User: How can a small helical protein grip a surface that mixes greasy side chains with polar groups that are costly to strip of water? The target is excinuclease ABC subunit C from Ignavibacteriota, possibly just one domain of it, and the binder has 75 residues.

The target sequence: METFFTYIIFSPSKNRFYVGSTNDIQRRLNEHNSGQTKSTRPGKPWNLVFLKEFSSKSEAMKLEIKIKKRGIKRFLNDIQPG

The starting binder: MLYEEIKRRLERVVRGEISAEELAEEALRRGVTATEGLRIQARILQEARPELSPEEFARIAQAGYAAYEELKRRQ

In silico complex, binder last:
């Protein structure tokens, strides 16, 4: 059974968020933090601040697109408890 | 119960009362996988975010990553 994730990571040094999706969150986080992704390399280390599981790649990608369209900070504010 | 125990310890890490290594050791003793640790950490950060300054959020995020790295290294 394969699992897919939508995730948001945060760079304290750049004060920036990044959103993506993956089927292997440990590998993907390591790729960001080892500099293997050019767009996130300057902001390493990145810290995971949101993770949502899906059984379908399309659902994980759909949420990623929704977060990008809404804006990451606004999305995070939307889902705050209380 | 596991979630709430980890959350309480992370709050203590943020206050400087225990280290991220101590938190990771506790998670390991409880059988928490590295992926499960990432889920717990992300949930704690998200739930705490409205109560935190940007500096406090960064400290929690950095502490959580340090604990995750220790948990990953030790399993």
């Amino acid at each position: 059974m394969e699992t897919f994730f939508t995730y948001i990571i945060f760079s304290p040094s750049k004060n920036r968020f990044y959103v993506g999706s993956t089927n292997d969150i440990q590998r993907r986080l390591n790729e960001h933090n080892s500099g293997q992704t050019k767009s996130t390399r300057p902001g390493k280390p990145w810290n995971l601040v949101f993770l949502k599981e899906f059984s379908s790649k399309s659902e994980a990608m759909k949420l990623e697109i929704k977060i990008k369209k809404r804006g990451i900070k606004r999305f995070l504010n939307d889902i705050q408890p209380g | 119960m596991l979630y709430e125990e980890i959350k309480r310890r992370l709050e203590r890490v943020v206050r400087g009362e225990i280290s991220a290594e101590e938190l990771a050791e506790e998670a390991l003793r409880r059988g928490v996988t590295a992926t499960e640790g990432l889920r717990i950490q992300a949930r704690i950060l998200q739930e705490a975010r409205p109560e935190l300054s940007p500096e406090e959020f960064a400290r929690i995020a950095q502490a959580g990553y340090a604990a995750y790295e220790e948990l990953k290294r030790r399993q």

Reply: It has to cover nonpolar surface without crowding it, while offering partners to any polar groups it buries. All the structures and binding changes discussed here are computed, and none is measured.

User: What happens with binder Ala42 to Phe and Gln46 to Tyr in helix 3, plus Phe57 to Lys in helix 4?

Reply: The mutant comes out behind in the prediction, so the starting design stays. Neither can be placed reliably on the target, which leaves no contacts to explain the difference.

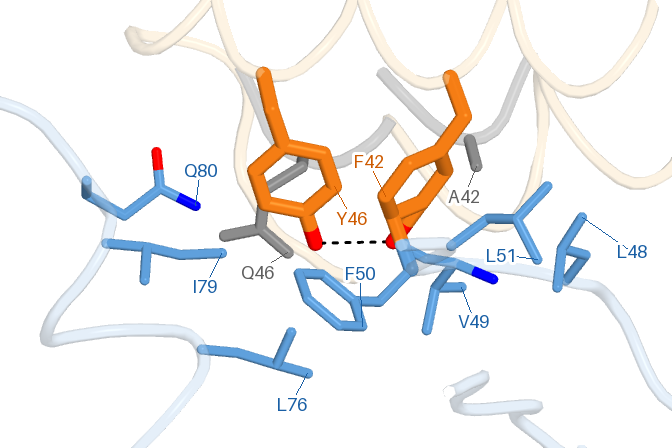
Binder Ala42 to Phe and Gln46 to Tyr, with old side chains gray, new ones orange, and target residues, including Leu48, Val49 and Phe50, blue. These views use one predicted model apiece and draw its polar contacts as dashes; the text follows the consensus of the predictions, so the two can differ.

User: And Ala58 to Pro with Ala61 to Val, in helix 4?

Reply: The prediction is essentially unchanged, and neither edit is kept. The binder's placement remains uncertain.

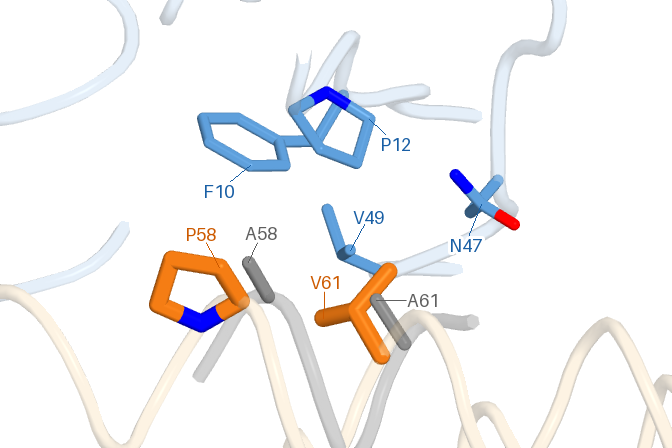
Ala58 to Pro and Ala61 to Val, with target Phe10, Pro12, Asn47 and Val49.

User: What about Pro50 to Ala, in helix 3?

Reply: The modelled interaction gets much stronger, making this the best design so far. The binder now has a credible position on the target, although Ala50 itself makes no consistent contact. Proline restricts the backbone and lacks an amide hydrogen, so removing it may let the helix adopt a more suitable shape.

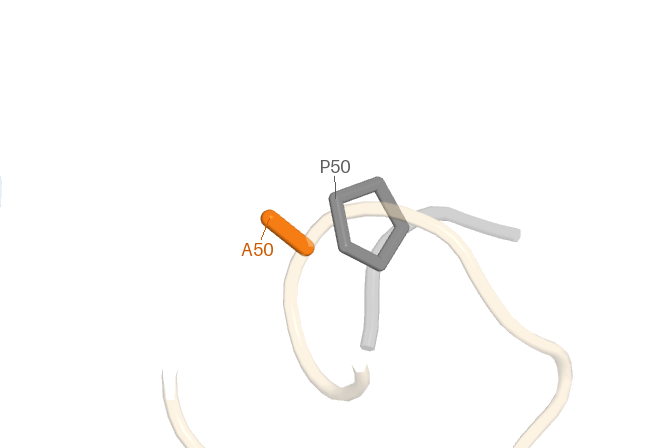
Pro50 to Ala, with the two binders superimposed.

User: With Ala50 in place, how does Ala42 to Leu fare?

Reply: It is computed to be highly unfavorable and is dropped. Ala42 nestles against the target strand at Leu48, Val49 and Phe50, whereas the leucine mutant has no reliable placement. The helix probably lies too close to that strand to admit a larger side chain.

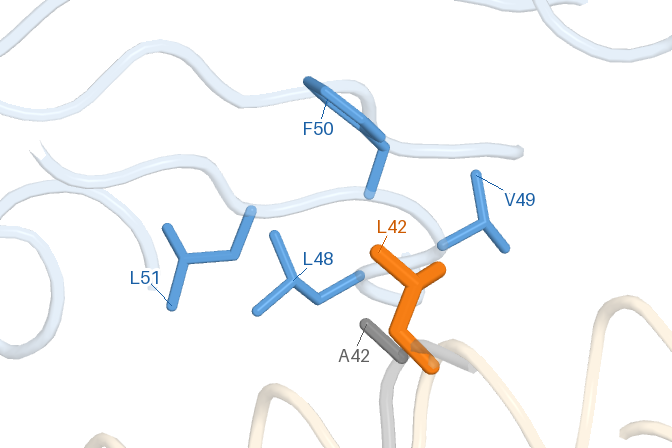
Ala42 to Leu, superimposed beside target Leu48, Val49, Phe50 and Leu51.

User: What of Arg49 to Phe in helix 3, together with Pro54 to Met in helix 4?

Reply: This mutant comes out ahead in the prediction, and both edits carry forward. Arg49 lies against target Phe10 and Phe17, while Phe49 meets Phe17, Lys73 and Leu76. Met54 covers target Phe10 and Phe17, where the proline has no stable contact.

The binder also shifts: among other changes, its Thr35 leaves target Phe5 and hydrogen-bonds to Gln26, and its Arg39 reaches target Leu51. Better nonpolar coverage of the aromatic patch is a plausible cause, but the credit cannot be divided between the edits.

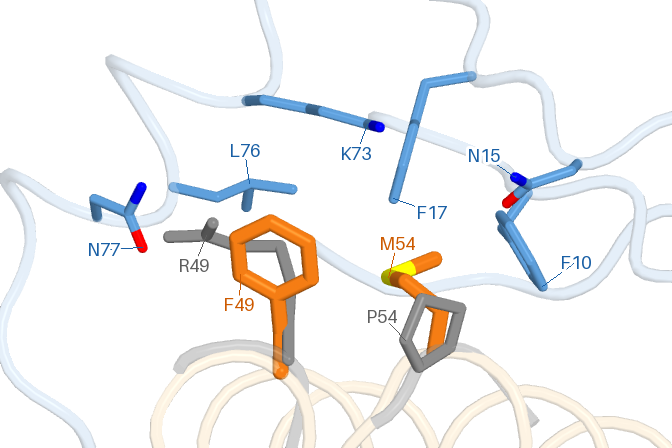
Arg49 to Phe and Pro54 to Met, superimposed near target Phe10, Phe17, Lys73 and Leu76.

User: What does Phe49 to Gln do?

Reply: The modelled interaction gets much weaker, so Phe49 stays. Glutamine retains target Leu76 but loses Phe17 and Lys73, and binder Ala58 parts from target Phe10. A polar amide seems a poor substitute for a ring among these hydrocarbon surfaces.

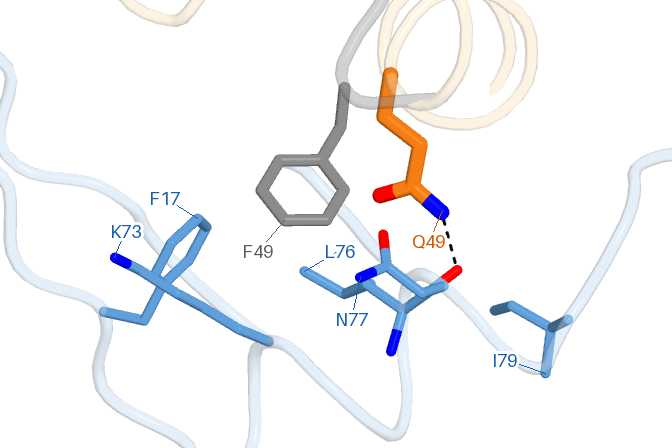
Phe49 to Gln, with target Phe17, Lys73 and Leu76.

User: And Arg9 to Leu, over in helix 1?

Reply: It comes out about level in the prediction and is not adopted. Neither side chain has a lasting contact with the target.

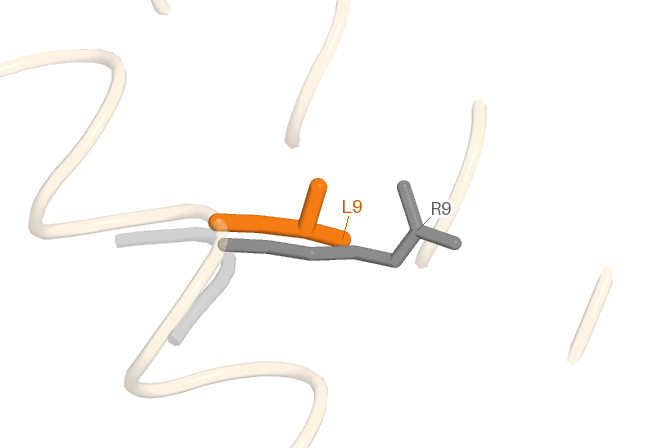
Arg9 to Leu, with no target residue near enough to draw.

User: Suppose Ala34 to Ser, in helix 3, comes with Met54 to Tyr and Ala61 to His?

Reply: That combination falls far behind in the prediction and is discarded. In the best design so far, Ala34 grazes target Gln26, Met54 covers target Phe10 and Phe17, and Ala61 rests on target Asn47. The mutant no longer docks convincingly. The new rings may crowd the interface, though no single edit can be blamed.

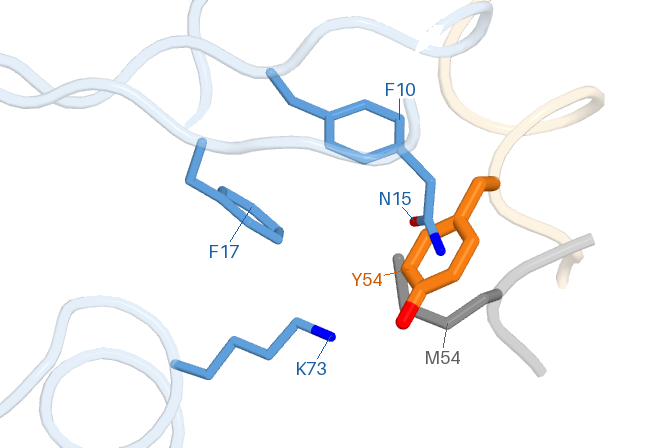
Met54 to Tyr, superimposed beside target Phe10, Asn15, Phe17 and Lys73.

User: How about Phe49 to Ala, with Tyr65 to Leu and Lys72 to Ser in helix 4?

Reply: These are computed to be strongly unfavorable together, and none is kept. Ala49 only brushes target Leu76 and Asn77. Leu65 keeps target Pro45 and adds Asn47, but lacks the tyrosine's hydrogen bond to target Asn33. Ser72 gives up the lysine's hydrogen bond to target Asn30. Any of these losses could contribute.

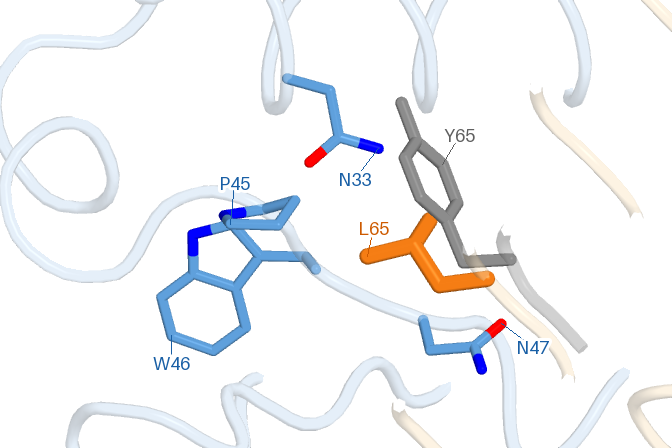
Tyr65 to Leu, with target Asn33, Pro45, Trp46 and Asn47.

User: What is the result of Phe49 to Trp?

Reply: The modelled interaction gets weaker, and phenylalanine remains. Tryptophan keeps target Phe17, Lys73 and Leu76, reaches Gln80 and hydrogen-bonds to Asn77. Elsewhere, binder Gln46 gains target Phe50 while binder Arg39 loses target Leu51. The contacts do not clearly explain the setback; perhaps the larger ring disturbs how the helix sits.

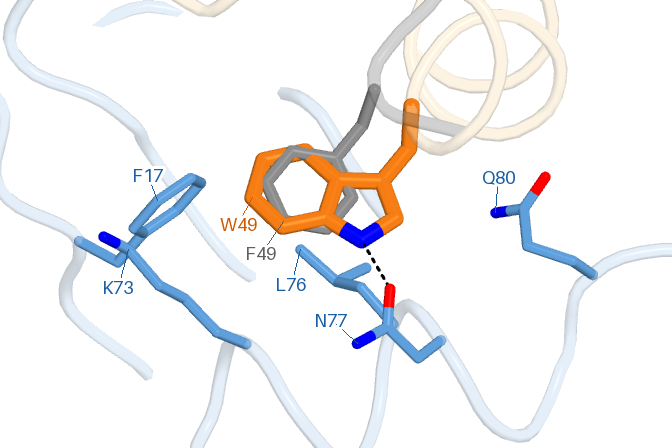
Phe49 to Trp, with target Phe17, Lys73, Leu76, Asn77 and Gln80.

User: And Ala34 to Leu?

Reply: This edit is computed to be favorable and joins the best design so far. Alanine hardly reaches target Gln26, but leucine rests against it, plausibly because even a polar residue offers methylene groups to a long enough neighbor. Binder Gln46 also trades packing against target Ile79 for Val49, and binder Tyr68 leaves target Leu29.

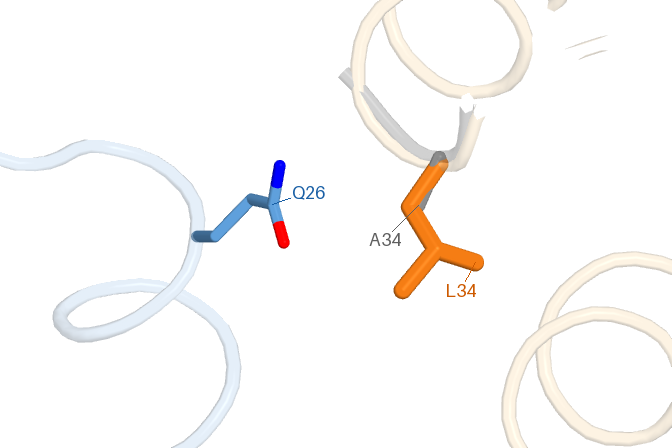
Ala34 to Leu, beside target Gln26.

User: What follows from Leu34 to His, Phe49 to Glu and Tyr65 to Thr?

Reply: The mutant comes out far behind in the prediction and is set aside. The original residues touch target Gln26, the patch around Phe17, and Pro45, respectively; with the replacements, no dependable arrangement emerges. Burying a charge at binder position 49 could be costly, but that edit is not isolated here.

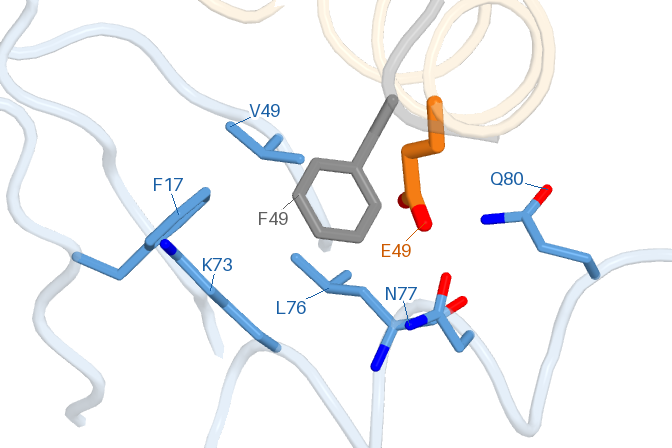
Phe49 to Glu, superimposed near target Phe17, Val49, Lys73 and Leu76.

User: And Phe57 to Leu with Tyr65 to Asp?

Reply: The modelled interaction becomes far weaker, so both aromatics stay. Binder Phe57 touches target Phe10, Phe17 and Val49, while leucine holds none of them. Asp65 exchanges contact with target Pro45 for a hydrogen bond to Asn47. Binder Gln46 also loses its hydrogen bond to the backbone of target Val49. Together, the edits appear to loosen both nonpolar and polar attachments.

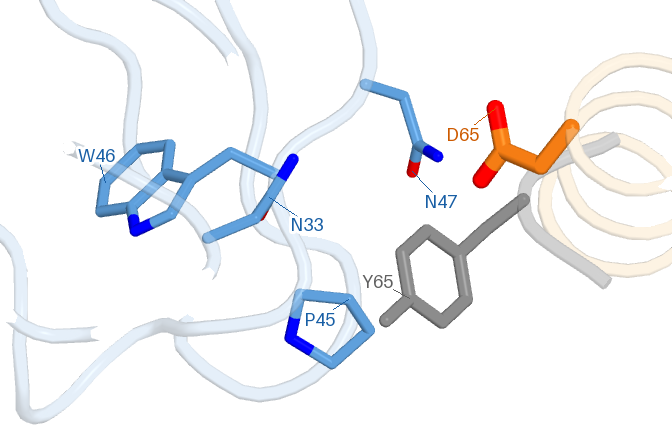
Tyr65 to Asp, with target Asn33, Pro45, Trp46 and Asn47.

User: How does Phe49 to Ile do alongside Tyr68 to Val, in helix 4?

Reply: The pair is computed to be unfavorable and is not retained. Isoleucine meets the same target residues as phenylalanine, while Val68 loses the tyrosine's faint touch on target Gln26. Binder Leu38 also leaves that glutamine, though binder Gln41 gains a hydrogen bond to target Asn47. A branched chain may fit less well than a flat ring, but either edit could be responsible.

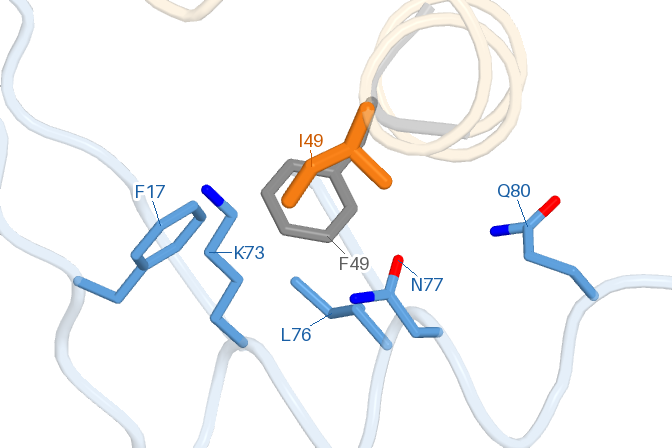
Phe49 to Ile, with target Phe17, Lys73 and Leu76.

User: What about Gly64 to Leu, in helix 4?

Reply: The modelled interaction stays much the same, so the edit is left out. Glycine has no regular partner, and leucine only skims target Asn47. Binder Gln41 gains hydrogen bonds to target Asn47 and the Leu48 backbone, while binder Phe57 loses target Val49, changes that may offset each other.

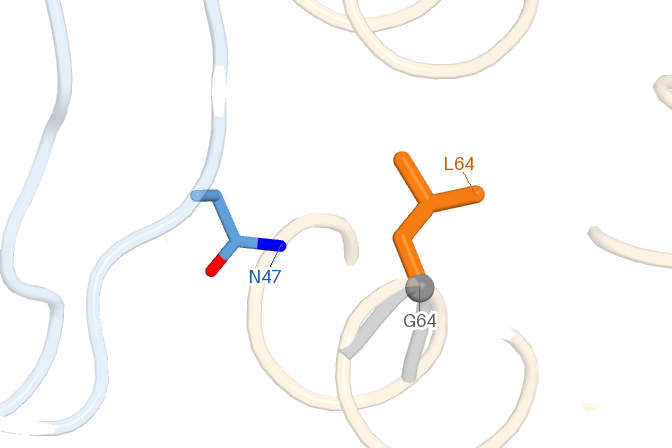
Gly64 to Leu, beside target Asn47.

User: And Ala42 to Tyr, Ala58 to Trp and Tyr65 to His?

Reply: The prediction puts this mutant far behind, and nothing carries forward. Beforehand, Ala42 fits against target Leu48 and Val49, Ala58 against target Phe10 and Pro12, and Tyr65 against target Pro45. Afterward, the binder's position is unresolved. Large rings in place of closely fitted methyl groups may hold the surfaces apart.

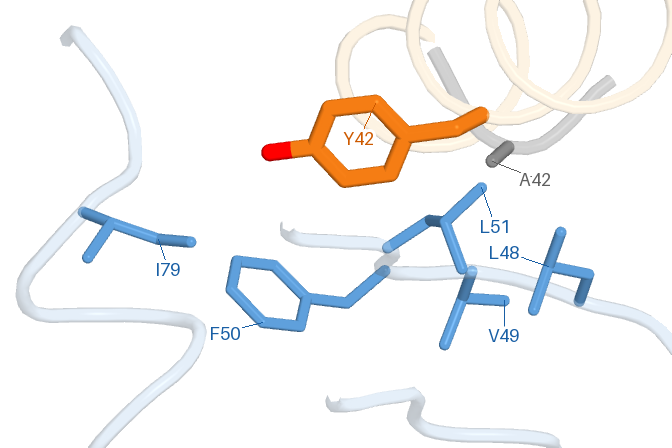
Ala42 to Tyr, with target Leu48, Val49, Phe50, Leu51 and Ile79.

User: What if Val13 to Leu and Val14 to Leu, in helix 1, accompany Gly64 to Leu?

Reply: The modelled interaction gets stronger, and all three enter the best design so far. Binder positions 13 and 14 have no persistent target contact before or after, and Leu64 again just grazes target Asn47. That asparagine, however, gains contact with binder Leu45 and a hydrogen bond to the backbone of binder Ala61. Since Gly64 to Leu alone is neutral, the helix 1 edits seem to matter, perhaps by adjusting the binder's internal packing, with or without help from Leu64.

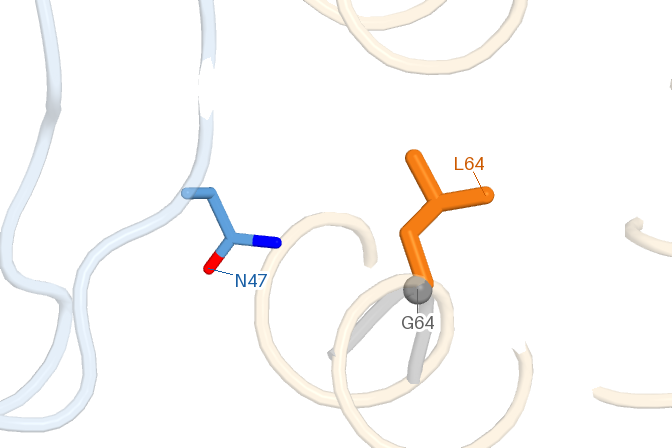
Gly64 to Leu, with target Asn47.

User: How does Ala42 to Asn turn out?

Reply: It is computed to be very unfavorable, and alanine stays. The fit against target Leu48 and Val49 gives way to an uncertain placement. Polar asparagine and nonpolar leucine both fare badly as lone edits, which points to size as the likely problem.

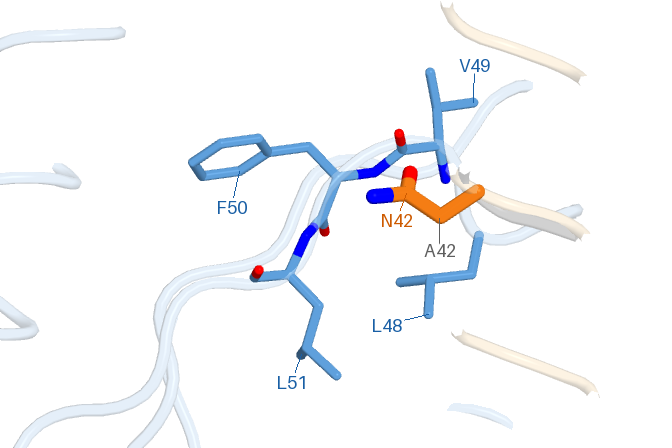
Ala42 to Asn, superimposed beside target Leu48, Val49, Phe50 and Leu51.

User: And Phe49 to Gln on the present design?

Reply: It comes out behind in the prediction, though less severely than before, and is not kept. Again glutamine holds target Leu76 but not Phe17 or Lys73, and binder Ala58 loses target Phe10, consistent with this patch preferring a nonpolar ring.

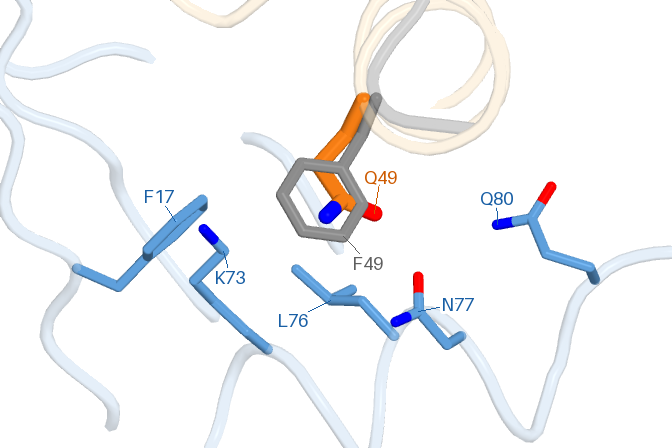
Phe49 to Gln, with target Phe17, Lys73, Leu76, Asn77 and Gln80.

User: Which design is best overall?

Reply: It combines Val13 to Leu, Val14 to Leu, Ala34 to Leu, Arg49 to Phe, Pro50 to Ala, Pro54 to Met and Gly64 to Leu. It comes out far ahead of the start in the prediction, with a confidently modelled interface.

Its sequence: MLYEEIKRRLERLLRGEISAEELAEEALRRGVTLTEGLRIQARILQEAFAELSMEEFARIAQALYAAYEELKRRQ

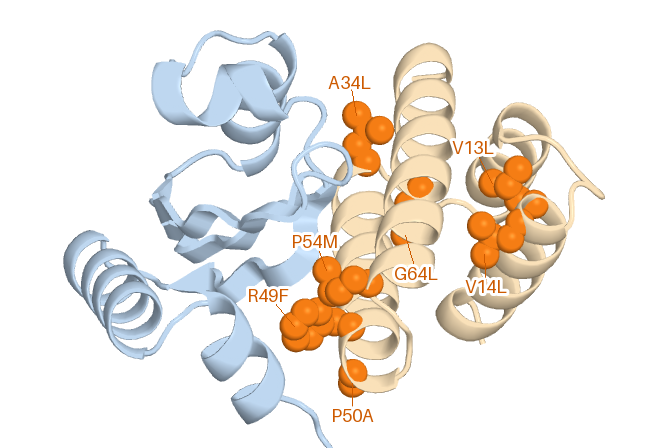
The final complex, with the target pale blue, the binder pale orange and side chains that differ from the start as orange spheres.

User: So what does this target want from a binder?

Reply: The predictions favor a closely fitted, largely nonpolar face on helices 3 and 4. Binder Phe49 lies against target Phe17, Lys73 and Leu76, where it does better than either polar glutamine or larger tryptophan. Binder Met54 and Phe57 cover target Phe10 and Phe17. Among these bulky groups sit small ones, most clearly binder Ala42 against target Leu48 and Val49. Binder Ala58 and Ala61 may also need to stay small, although the evidence for them, as for Met54, Phe57 and Tyr65, comes only from combined edits.

Around that center, the favored design rests Leu34 on target Gln26 and Tyr65 on target Pro45. Hydrogen bonds join binder Thr35 to target Gln26, binder Gln41 and the Ala61 backbone to target Asn47, binder Gln46 to the backbone of target Val49, and binder Lys72 to target Asn30. Binder Arg39 forms a salt bridge with target Glu53. These polar links are modelled, but their individual worth is untested.

The predictions also favor changes that seem to act through the binder's shape, namely Ala50 and the combination of Leu13, Leu14 and Leu64. They argue against proline at binder position 50, anything larger than alanine at 42, a polar or oversized side chain at 49, and removing the rings at 57 and 65 together.